Scientist: The target is a GIY-YIG domain-containing protein from Myxococcia, possibly just one domain of it.

Target sequence: MYKVYRGINHTKKEVYFGVAKDVKARRDGSHCRGGTKALKHWNCEKDRIVWKEISNHYKQERASQTAHALEKNYKHPQRFKNIQTSGI

Starting minibinder sequence: MSESLKKFAKKLKKLEKIAQKAFAAGSEVLVKKVLNQVAKLFIKQMNLDDLLDQPPSKETDKIMEKLFAKADKIIEKIEKLLAKIKKQ

Predicted structure:
Amino acid sequence: MYKVYRGINHTKKEVYFGVAKDVKARRDGSHCRGGTKALKHWNCEKDRIVWKEISNHYKQERASQTAHALEKNYKHPQRFKNIQTSGI
Amino acid sequence: MSESLKKFAKKLKKLEKIAQKAFAAGSEVLVKKVLNQVAKLFIKQMNLDDLLDQPPSKETDKIMEKLFAKADKIIEKIEKLLAKIKKQ
């Protein structure tokens, strides 16, 4: 099961959409430790970041298409910037 | 309003399951159209969830009613697309 998830950084006013089988491991291991290039400026210790799982998919391609469509269509009410993710 | 949100979440879950089955049979063009509309529906769900984190008010109730109405239109569009896939 591939999960599509959203991270909102309220401190930096940014939104990120990602895909993973284990969202907690991906979040804690990669995103918070500089392993995700687009999120290197996020500070999980100082920034107020909220994560949410959105959908599940059997195939990674469908999860990636969904995450890309979310990134393209999502408009945060306070106009936070959508971080563009390579490889979705 | 909590009851209406439960009904919406249940309908979205059922629709996602039907769409996943249809993705195996549908053309990539139709699948992409369904995924784009499903992404818009997930965005409406996220906005509804975010409003529930606020104190109830007449203003938040009006916003939620508009979101449900927009979501209904998106669901109708998805159902038409899924019917096209089923006929293939």
């Amino acid at each position: 099961m591939y999960k599509v998830y959203r991270g909102i950084n309220h401190t930096k006013k940014e939104v990120y959409f990602g895909v993973a089988k284990d969202v907690k491991a991906r979040r804690d291991g990669s995103h918070c430790r500089g392993g995700t290039k687009a999120l290197k400026h996020w500070n999980c210790e100082k920034d107020r970041i909220v994560w949410k799982e959105i959908s599940n998919h059997y195939k990674q391609e469908r999860a990636s298409q969904t995450a890309h469509a979310l990134e393209k269509n999502y408009k945060h009410p306070q106009r936070f910037k959508n971080i563009q993710t390579s490889g979705i | 309003m909590s009851e209406s949100l439960k009904k919406f979440a249940k309908k979205l879950k059922k629709l996602e399951k039907i769409a996943q089955k249809a993705f195996a049979a549908g053309s990539e063009v139709l699948v992409k159209k369904v995924l784009n509309q499903v992404a818009k529906l997930f965005i409406k769900q996220m906005n509804l969830d975010d409003l529930l984190d606020q104190p109830p008010s007449k203003e938040t109730d009006k916003i939620m009613e508009k979101l449900f109405a927009k979501a209904d239109k998106i669901i109708e569009k998805i159902e038409k697309l899924l019917a096209k896939i089923k006929k293939q």

All structures and binding effects here are computed predictions, with no experimental measurement behind them.

The first mutation is Phe42→Leu in the binder's second helix, where the phenylalanine rests against target Ile54 and Ser55. How does it fare?

Colleague: It ranks better than the starting design and becomes the reference, the design that mutants are built on and compared with. Leucine keeps both contacts, and binder Asp49 now also leans against target Lys52. A smaller hydrophobic side chain may fit this stretch of strand more comfortably than a rigid ring.

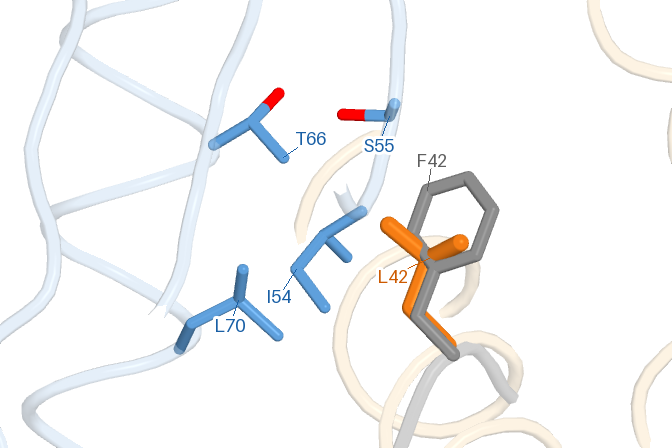
Phe42→Leu with target Ile54, Ser55, Thr66 and Leu70, showing the old side chain in gray, the new one in orange and target residues in blue. Here and below, any dashes link polar atoms that lie close in one sampled model; some don't hold up in repeat predictions, and the text doesn't count them.

Scientist: Binder Glu28, in the second helix, forms a salt bridge with target Arg62 but also lies near the like charge of target Glu61. What does Glu28→Leu do?

Colleague: Predicted affinity is lower, so Glu28 stays. Leucine finds no lasting partner, although binder Leu42 picks up target Leu70. The salt bridge is probably worth more than any relief from repulsion.

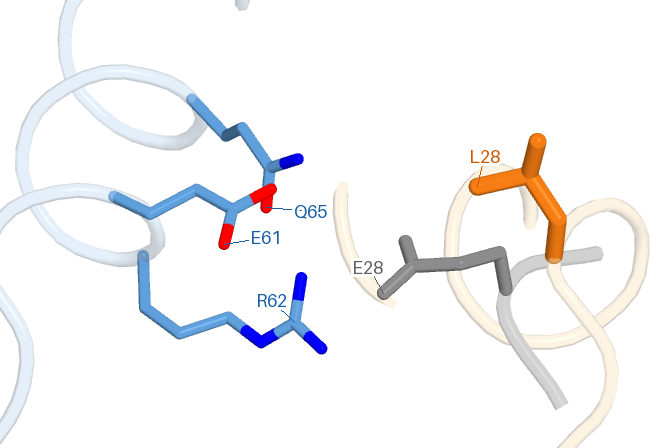
Glu28→Leu shown with target Glu61, Arg62 and Gln65.

Scientist: Further along that helix, binder Asp49 lies against target Lys52 and forms a salt bridge with it. What about Asp49→Glu?

Colleague: The modelled interaction gets stronger, and this mutant is the new reference. Glutamate keeps the salt bridge without the close packing. Its extra methylene may let the charges meet more easily, and glutamate generally suits a helix better than aspartate does.

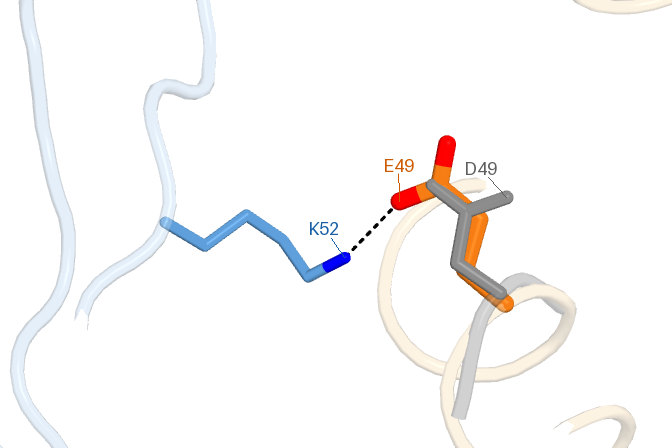
Asp49→Glu beside target Lys52.

Scientist: Next is Leu35→Asn in the binder's second helix, where the leucine sits against Gln65 on a target helix.

Colleague: That is expected to hurt, and it is dropped. Asparagine makes hydrogen bonds to target Arg62 and the backbone of Gln65, and binder Leu42 reaches target Leu70, but binder Glu28 loses its salt bridge to Arg62. The new bonds apparently don't repay the loss of that charge pair and the leucine's nonpolar surface.

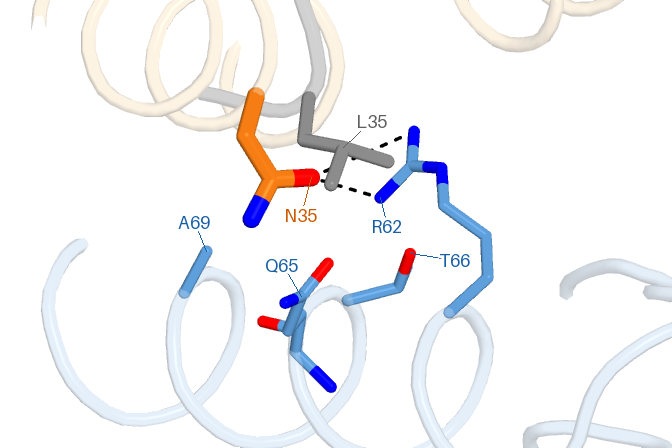
Leu35→Asn amid target Arg62, Gln65, Thr66 and Ala69.

Scientist: In the binder's first helix, Phe23 lies against target Arg62. How does Phe23→Lys compare?

Colleague: It ranks worse, so the reference is unchanged. Lysine holds no stable contact with the target. An aromatic ring can pair favorably with arginine, whereas lysine brings a like charge and probably turns away.

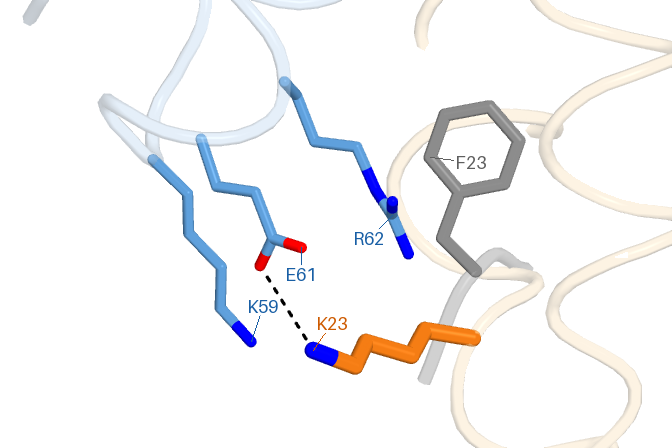
Phe23→Lys near target Lys59, Glu61 and Arg62.

Scientist: And Phe23→Asn, replacing the same ring beside target Arg62 with a neutral amide?

Colleague: Predicted affinity falls here too, and Phe23 stays. Asparagine does touch Arg62 and even forms a hydrogen bond with it. Taken with the lysine result, this suggests that the broad aromatic face is what matters, and that a small polar contact cannot replace it.

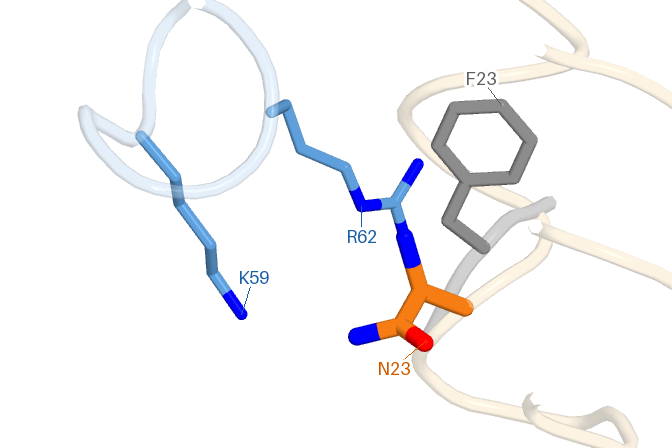
Phe23→Asn with target Lys59 and Arg62.

Scientist: Binder Ala39, in the second helix, nestles against target Ala69 and Leu70. What happens with Ala39→Gln?

Colleague: The modelled interaction gets much weaker, and the mutation is not kept. Glutamine touches target Thr66 and Ala69 but leaves Leu70. Binder Ile43 loses target Tyr74, while binder Met46 gains target Leu70 and binder Asp50 gains target Tyr74 and Pro77. This reshuffling suggests that the helices meet too closely here for a long polar side chain.

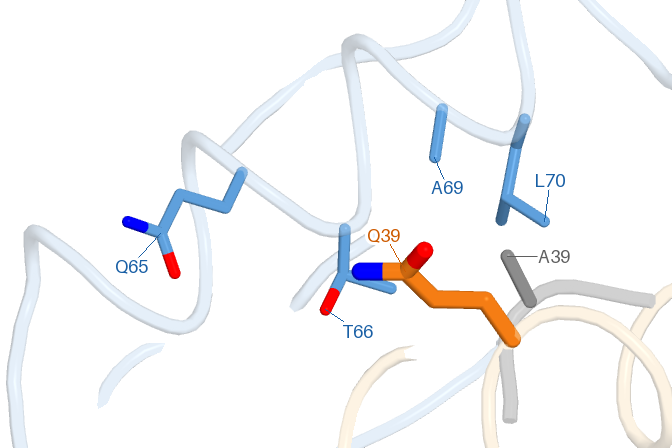
Ala39→Gln among target Gln65, Thr66, Ala69 and Leu70.

Scientist: One turn on, binder Ile43 contacts target Leu70, Asn73 and Tyr74. What is the effect of Ile43→Met?

Colleague: It ranks far worse, so isoleucine stays. The mutant has no reliably predicted placement on the target, so there are no new contacts to interpret. Methionine is also hydrophobic, which hints that the site needs isoleucine's compact, branched shape.

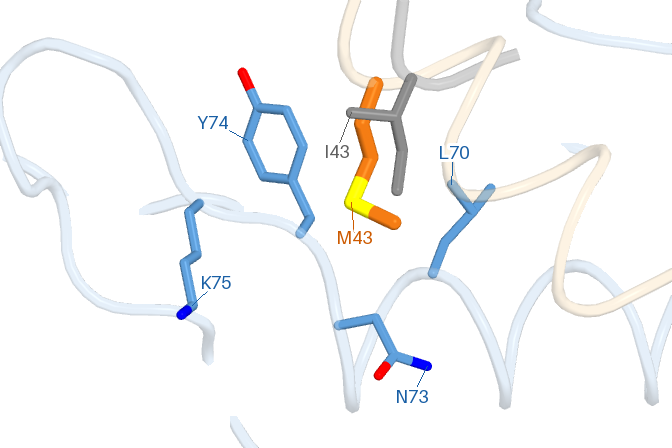
Ile43→Met with target Leu70, Asn73, Tyr74 and Lys75.

Scientist: Binder Val31, in the second helix, only grazes target Arg62. How does Val31→Ala come out?

Colleague: It is expected to reduce affinity and is set aside. Alanine has no persistent target contact, binder Glu28 loses its salt bridge to Arg62, and binder Leu42 loses target Ser55. Valine may help hold the arginine where the glutamate can reach it.

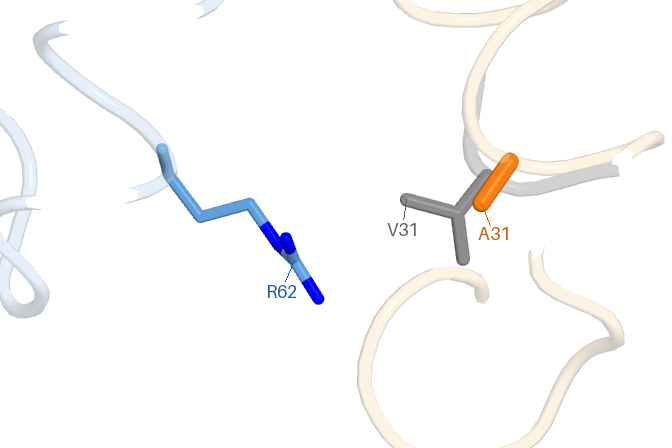
Val31→Ala next to target Arg62.

Scientist: In the same helix, binder Asn36 makes only light contact with target Asn73 in the reference. What about Asn36→Val?

Colleague: Predicted affinity is much lower, and Asn36 stays. The way this mutant docks is uncertain, and so light a contact hardly explains the size of the drop. Asn36 does form a hydrogen bond with Asn73 in the starting design, which valine's side chain cannot do, and valine is also a fairly poor helix former.

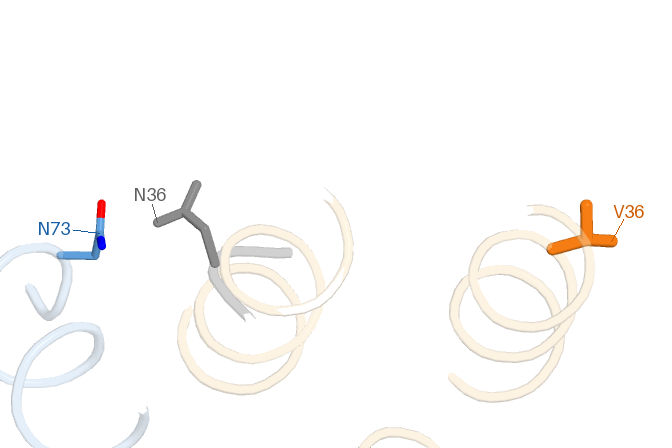
Asn36→Val near target Asn73, with the mutant laid onto the earlier design's pose.

Scientist: Back in the binder's first helix, Glu16 just brushes target Ser55. What does Glu16→Asp do?

Colleague: It ranks about the same, and the reference keeps glutamate. Aspartate lightly touches target Asn56 instead. With the charge preserved, side-chain length seems to matter little at this edge of the interface.

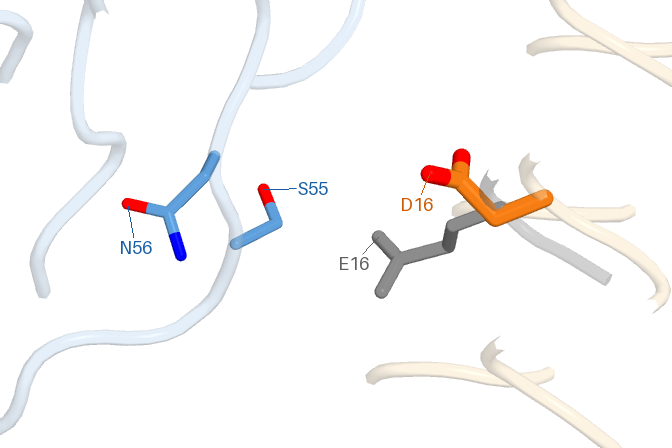
Glu16→Asp beside target Ser55 and Asn56.

Scientist: Now Leu42→Arg, where the binder's leucine meets target Ile54 and Ser55.

Colleague: That is expected to hurt badly, so Leu42 stays. No dependable bound arrangement emerges. Arginine would probably force a long, charged side chain against nonpolar Ile54, a spot that accommodates the uncharged leucine and phenylalanine.

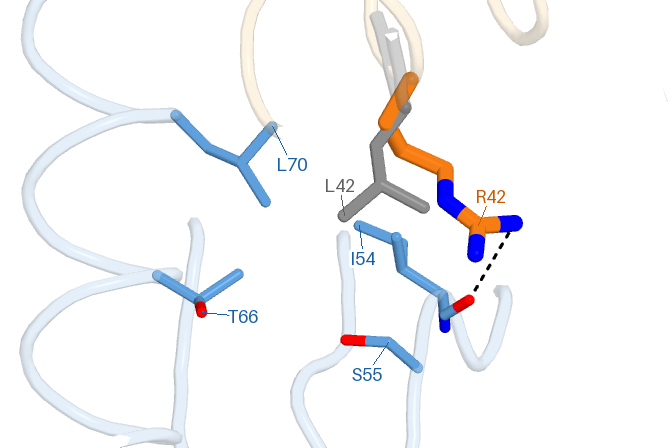
Leu42→Arg with target Ile54, Ser55, Thr66 and Leu70.

Scientist: What about Ile43→Tyr, at the binder position that touches target Leu70, Asn73 and Tyr74?

Colleague: The mutant ranks far worse and is discarded. Its position on the target is unresolved, and the large ring may simply not fit. Since methionine also fares poorly, this site seems selective for shape as well as hydrophobic character.

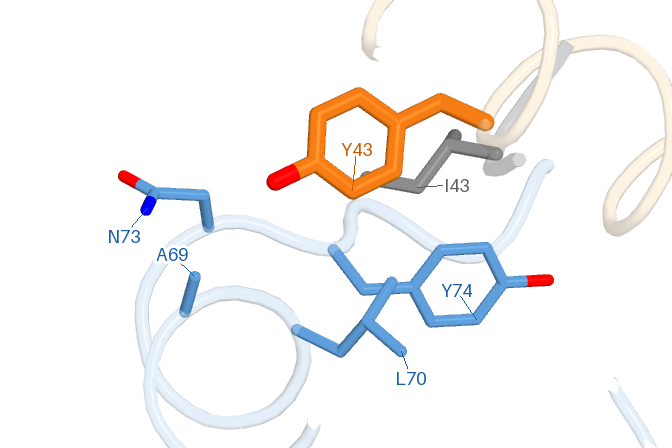
Ile43→Tyr amid target Ala69, Leu70, Asn73 and Tyr74.

Scientist: Binder Met46, in the second helix, reaches target Arg6, Phe17, Ile54 and Tyr74. How does Met46→Leu do?

Colleague: Predicted affinity drops sharply, and methionine stays. The modelled complex is too uncertain to assign contacts. Leucine is shorter and branched, so it may be unable to thread between these target side chains as methionine does.

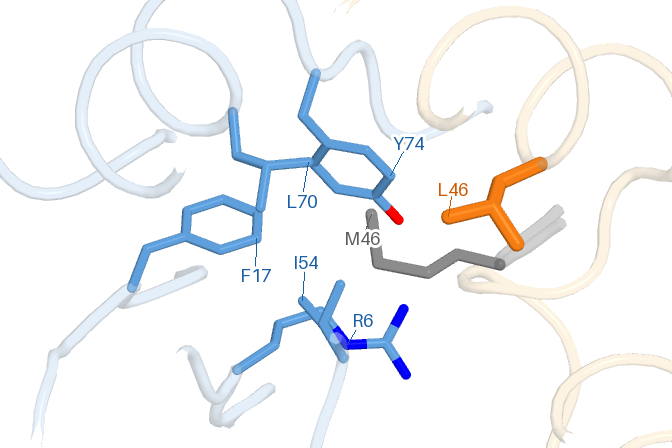
Met46→Leu among target Arg6, Phe17, Ile54, Leu70 and Tyr74.

Scientist: Next comes Glu16→Lys, reversing the charge of the binder residue that skims target Ser55.

Colleague: It is expected to reduce affinity greatly and is not carried forward. There is no trustworthy docked structure, and the faint original contact doesn't account for the result. Because aspartate is tolerated, charge is a plausible cause: the target is rich in lysine and arginine and may repel an added positive group.

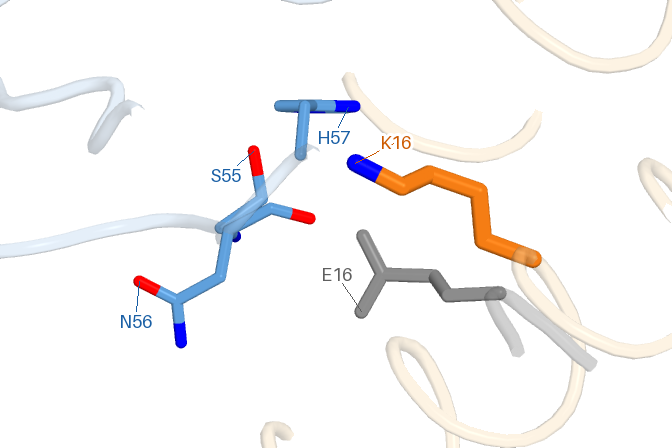
Glu16→Lys near target Ser55, Asn56 and His57, with the mutant superimposed on the earlier design's pose.

Scientist: And Met46→Phe, at the binder position surrounded by target Arg6, Phe17, Ile54 and Tyr74?

Colleague: This one ranks far worse, leaving the reference as it is. Again the binder's placement is in doubt. With both a branched and an aromatic replacement faring poorly, the likely requirement is methionine's slender, flexible chain.

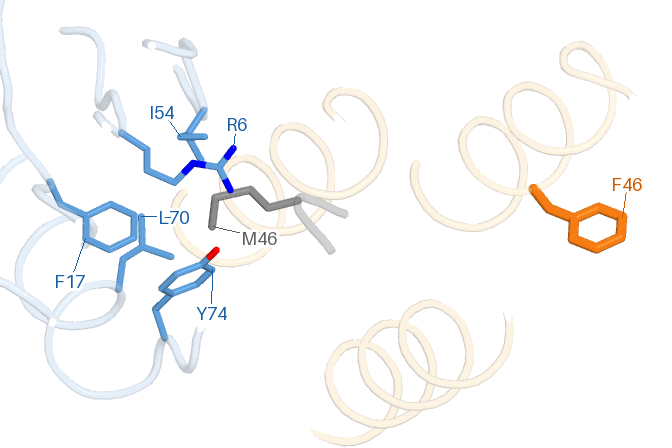
Met46→Phe with target Arg6, Phe17, Ile54, Leu70 and Tyr74, the mutant overlaid on the earlier design's pose.

Scientist: Binder Leu12, in the first helix, has no regular contact with the target. What happens with Leu12→Val?

Colleague: It is expected to enhance affinity, and the mutant becomes the reference. Valine makes no regular target contact either, and the only change noted elsewhere is that binder Leu42 loses target Ser55. The contacts don't explain the gain, though a subtle shift in how the binder's own helices fit together is possible.

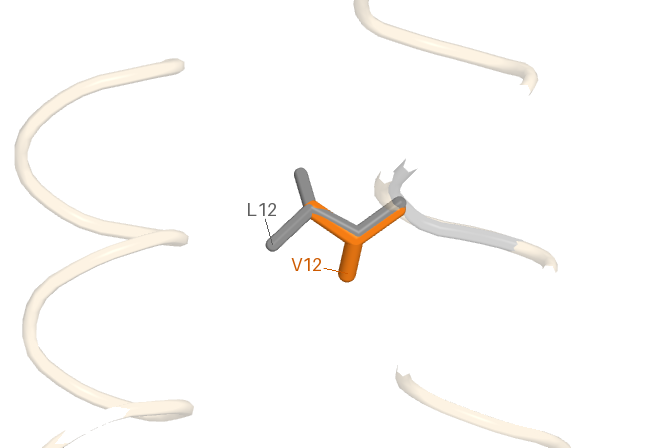
Leu12→Val, with no target residue close enough to be drawn.

Scientist: With Val12 in place, binder Leu35 still rests against target Gln65. What does Leu35→Asn do in this background?

Colleague: The modelled interaction weakens, so leucine stays. Asparagine again forms hydrogen bonds to target Arg62 and the Gln65 backbone, and this time it also lies snugly against Gln65. But binder Glu28 loses both its salt bridge to Arg62 and its hydrogen bond to Gln65. In both backgrounds, asparagine appears to compete for the glutamate's partners.

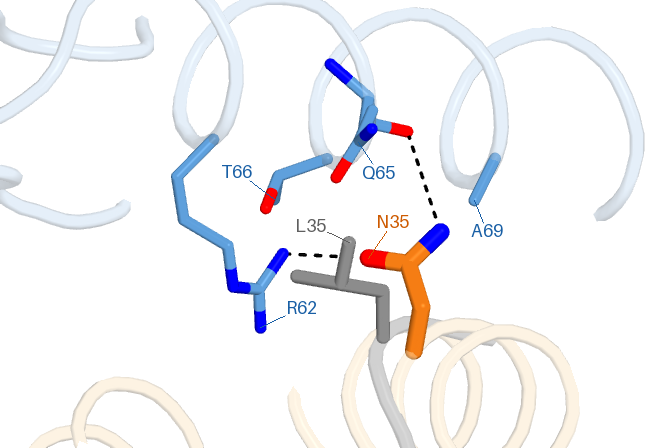
Leu35→Asn in the Val12 background, with target Arg62, Gln65, Thr66 and Ala69.

Scientist: Binder Leu42 now leans on target Ile54 alone. How does Leu42→Val compare?

Colleague: Predicted affinity is far lower, and Leu42 stays. Valine contacts target Leu70 instead of Ile54, and binder Asn47 picks up target Pro77. Meanwhile binder Gln20 loses its hold on target His57 and its hydrogen bond to the Tyr58 backbone. Valine is probably too short to reach the strand, letting the binder shift so that a distant contact suffers.

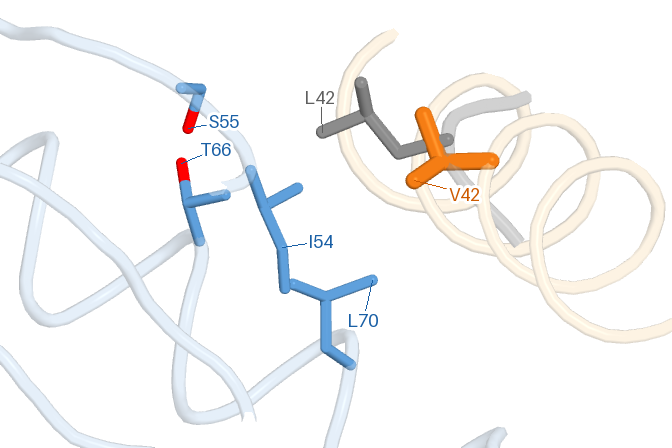
Leu42→Val with target Ile54, Ser55, Thr66 and Leu70.

Scientist: Which design comes out best overall?

Colleague: The one carrying Leu12→Val, Phe42→Leu and Asp49→Glu. It ranks far better than the starting design, and its interface is predicted with confidence.

Final sequence: MSESLKKFAKKVKKLEKIAQKAFAAGSEVLVKKVLNQVAKLLIKQMNLEDLLDQPPSKETDKIMEKLFAKADKIIEKIEKLLAKIKKQ

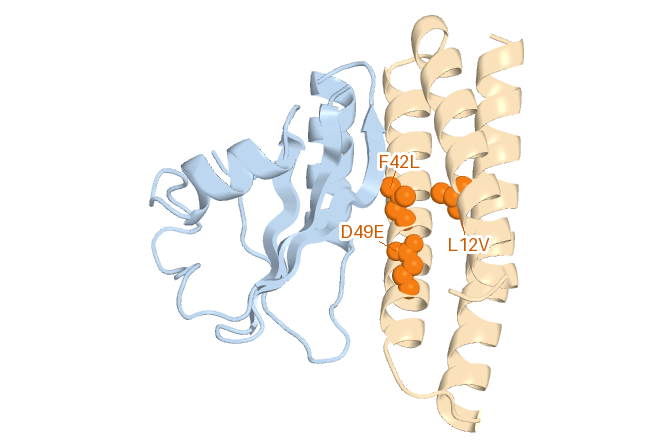
The whole final complex, with the target in pale blue, the binder in pale orange and the side chains that differ from the start as orange spheres.

Scientist: So what does this target want from a binder?

Colleague: The predictions favor a closely fitted hydrophobic face on the binder's second helix. That means a small Ala39 against target Ala69 and Leu70, a medium-sized Leu42 reaching target Ile54, a branched Ile43 against target Leu70, Asn73 and Tyr74, and a flexible Met46 among target Arg6, Phe17 and Ile54.

Around target Arg62 and Gln65, they favor an acidic Glu28 supported by aromatic Phe23 and nonpolar Val31 and Leu35 on the binder. Toward the other end of the second helix, binder Glu49 and Asp50 pair with target Lys52 and Arg6. Binder Asn36 offers a hydrogen bond to target Asn73, with binder Lys40 alongside, and binder Gln20 bonds to target His57 and the backbone of Asn56 and Tyr58. Gln20, Lys40 and Asp50 are never mutated, so their importance is inferred from contacts alone. Away from the interface, valine is preferred to leucine at binder position 12, for unclear reasons.

The predictions argue against positive charge at binder positions 16, 23 and 42, a long side chain at 39, and valine at 36 or 42. They also disfavor reshaping Ile43 or Met46, even with other hydrophobic residues, and adding hydrogen bonds at the expense of the ring or the salt bridge at target Arg62.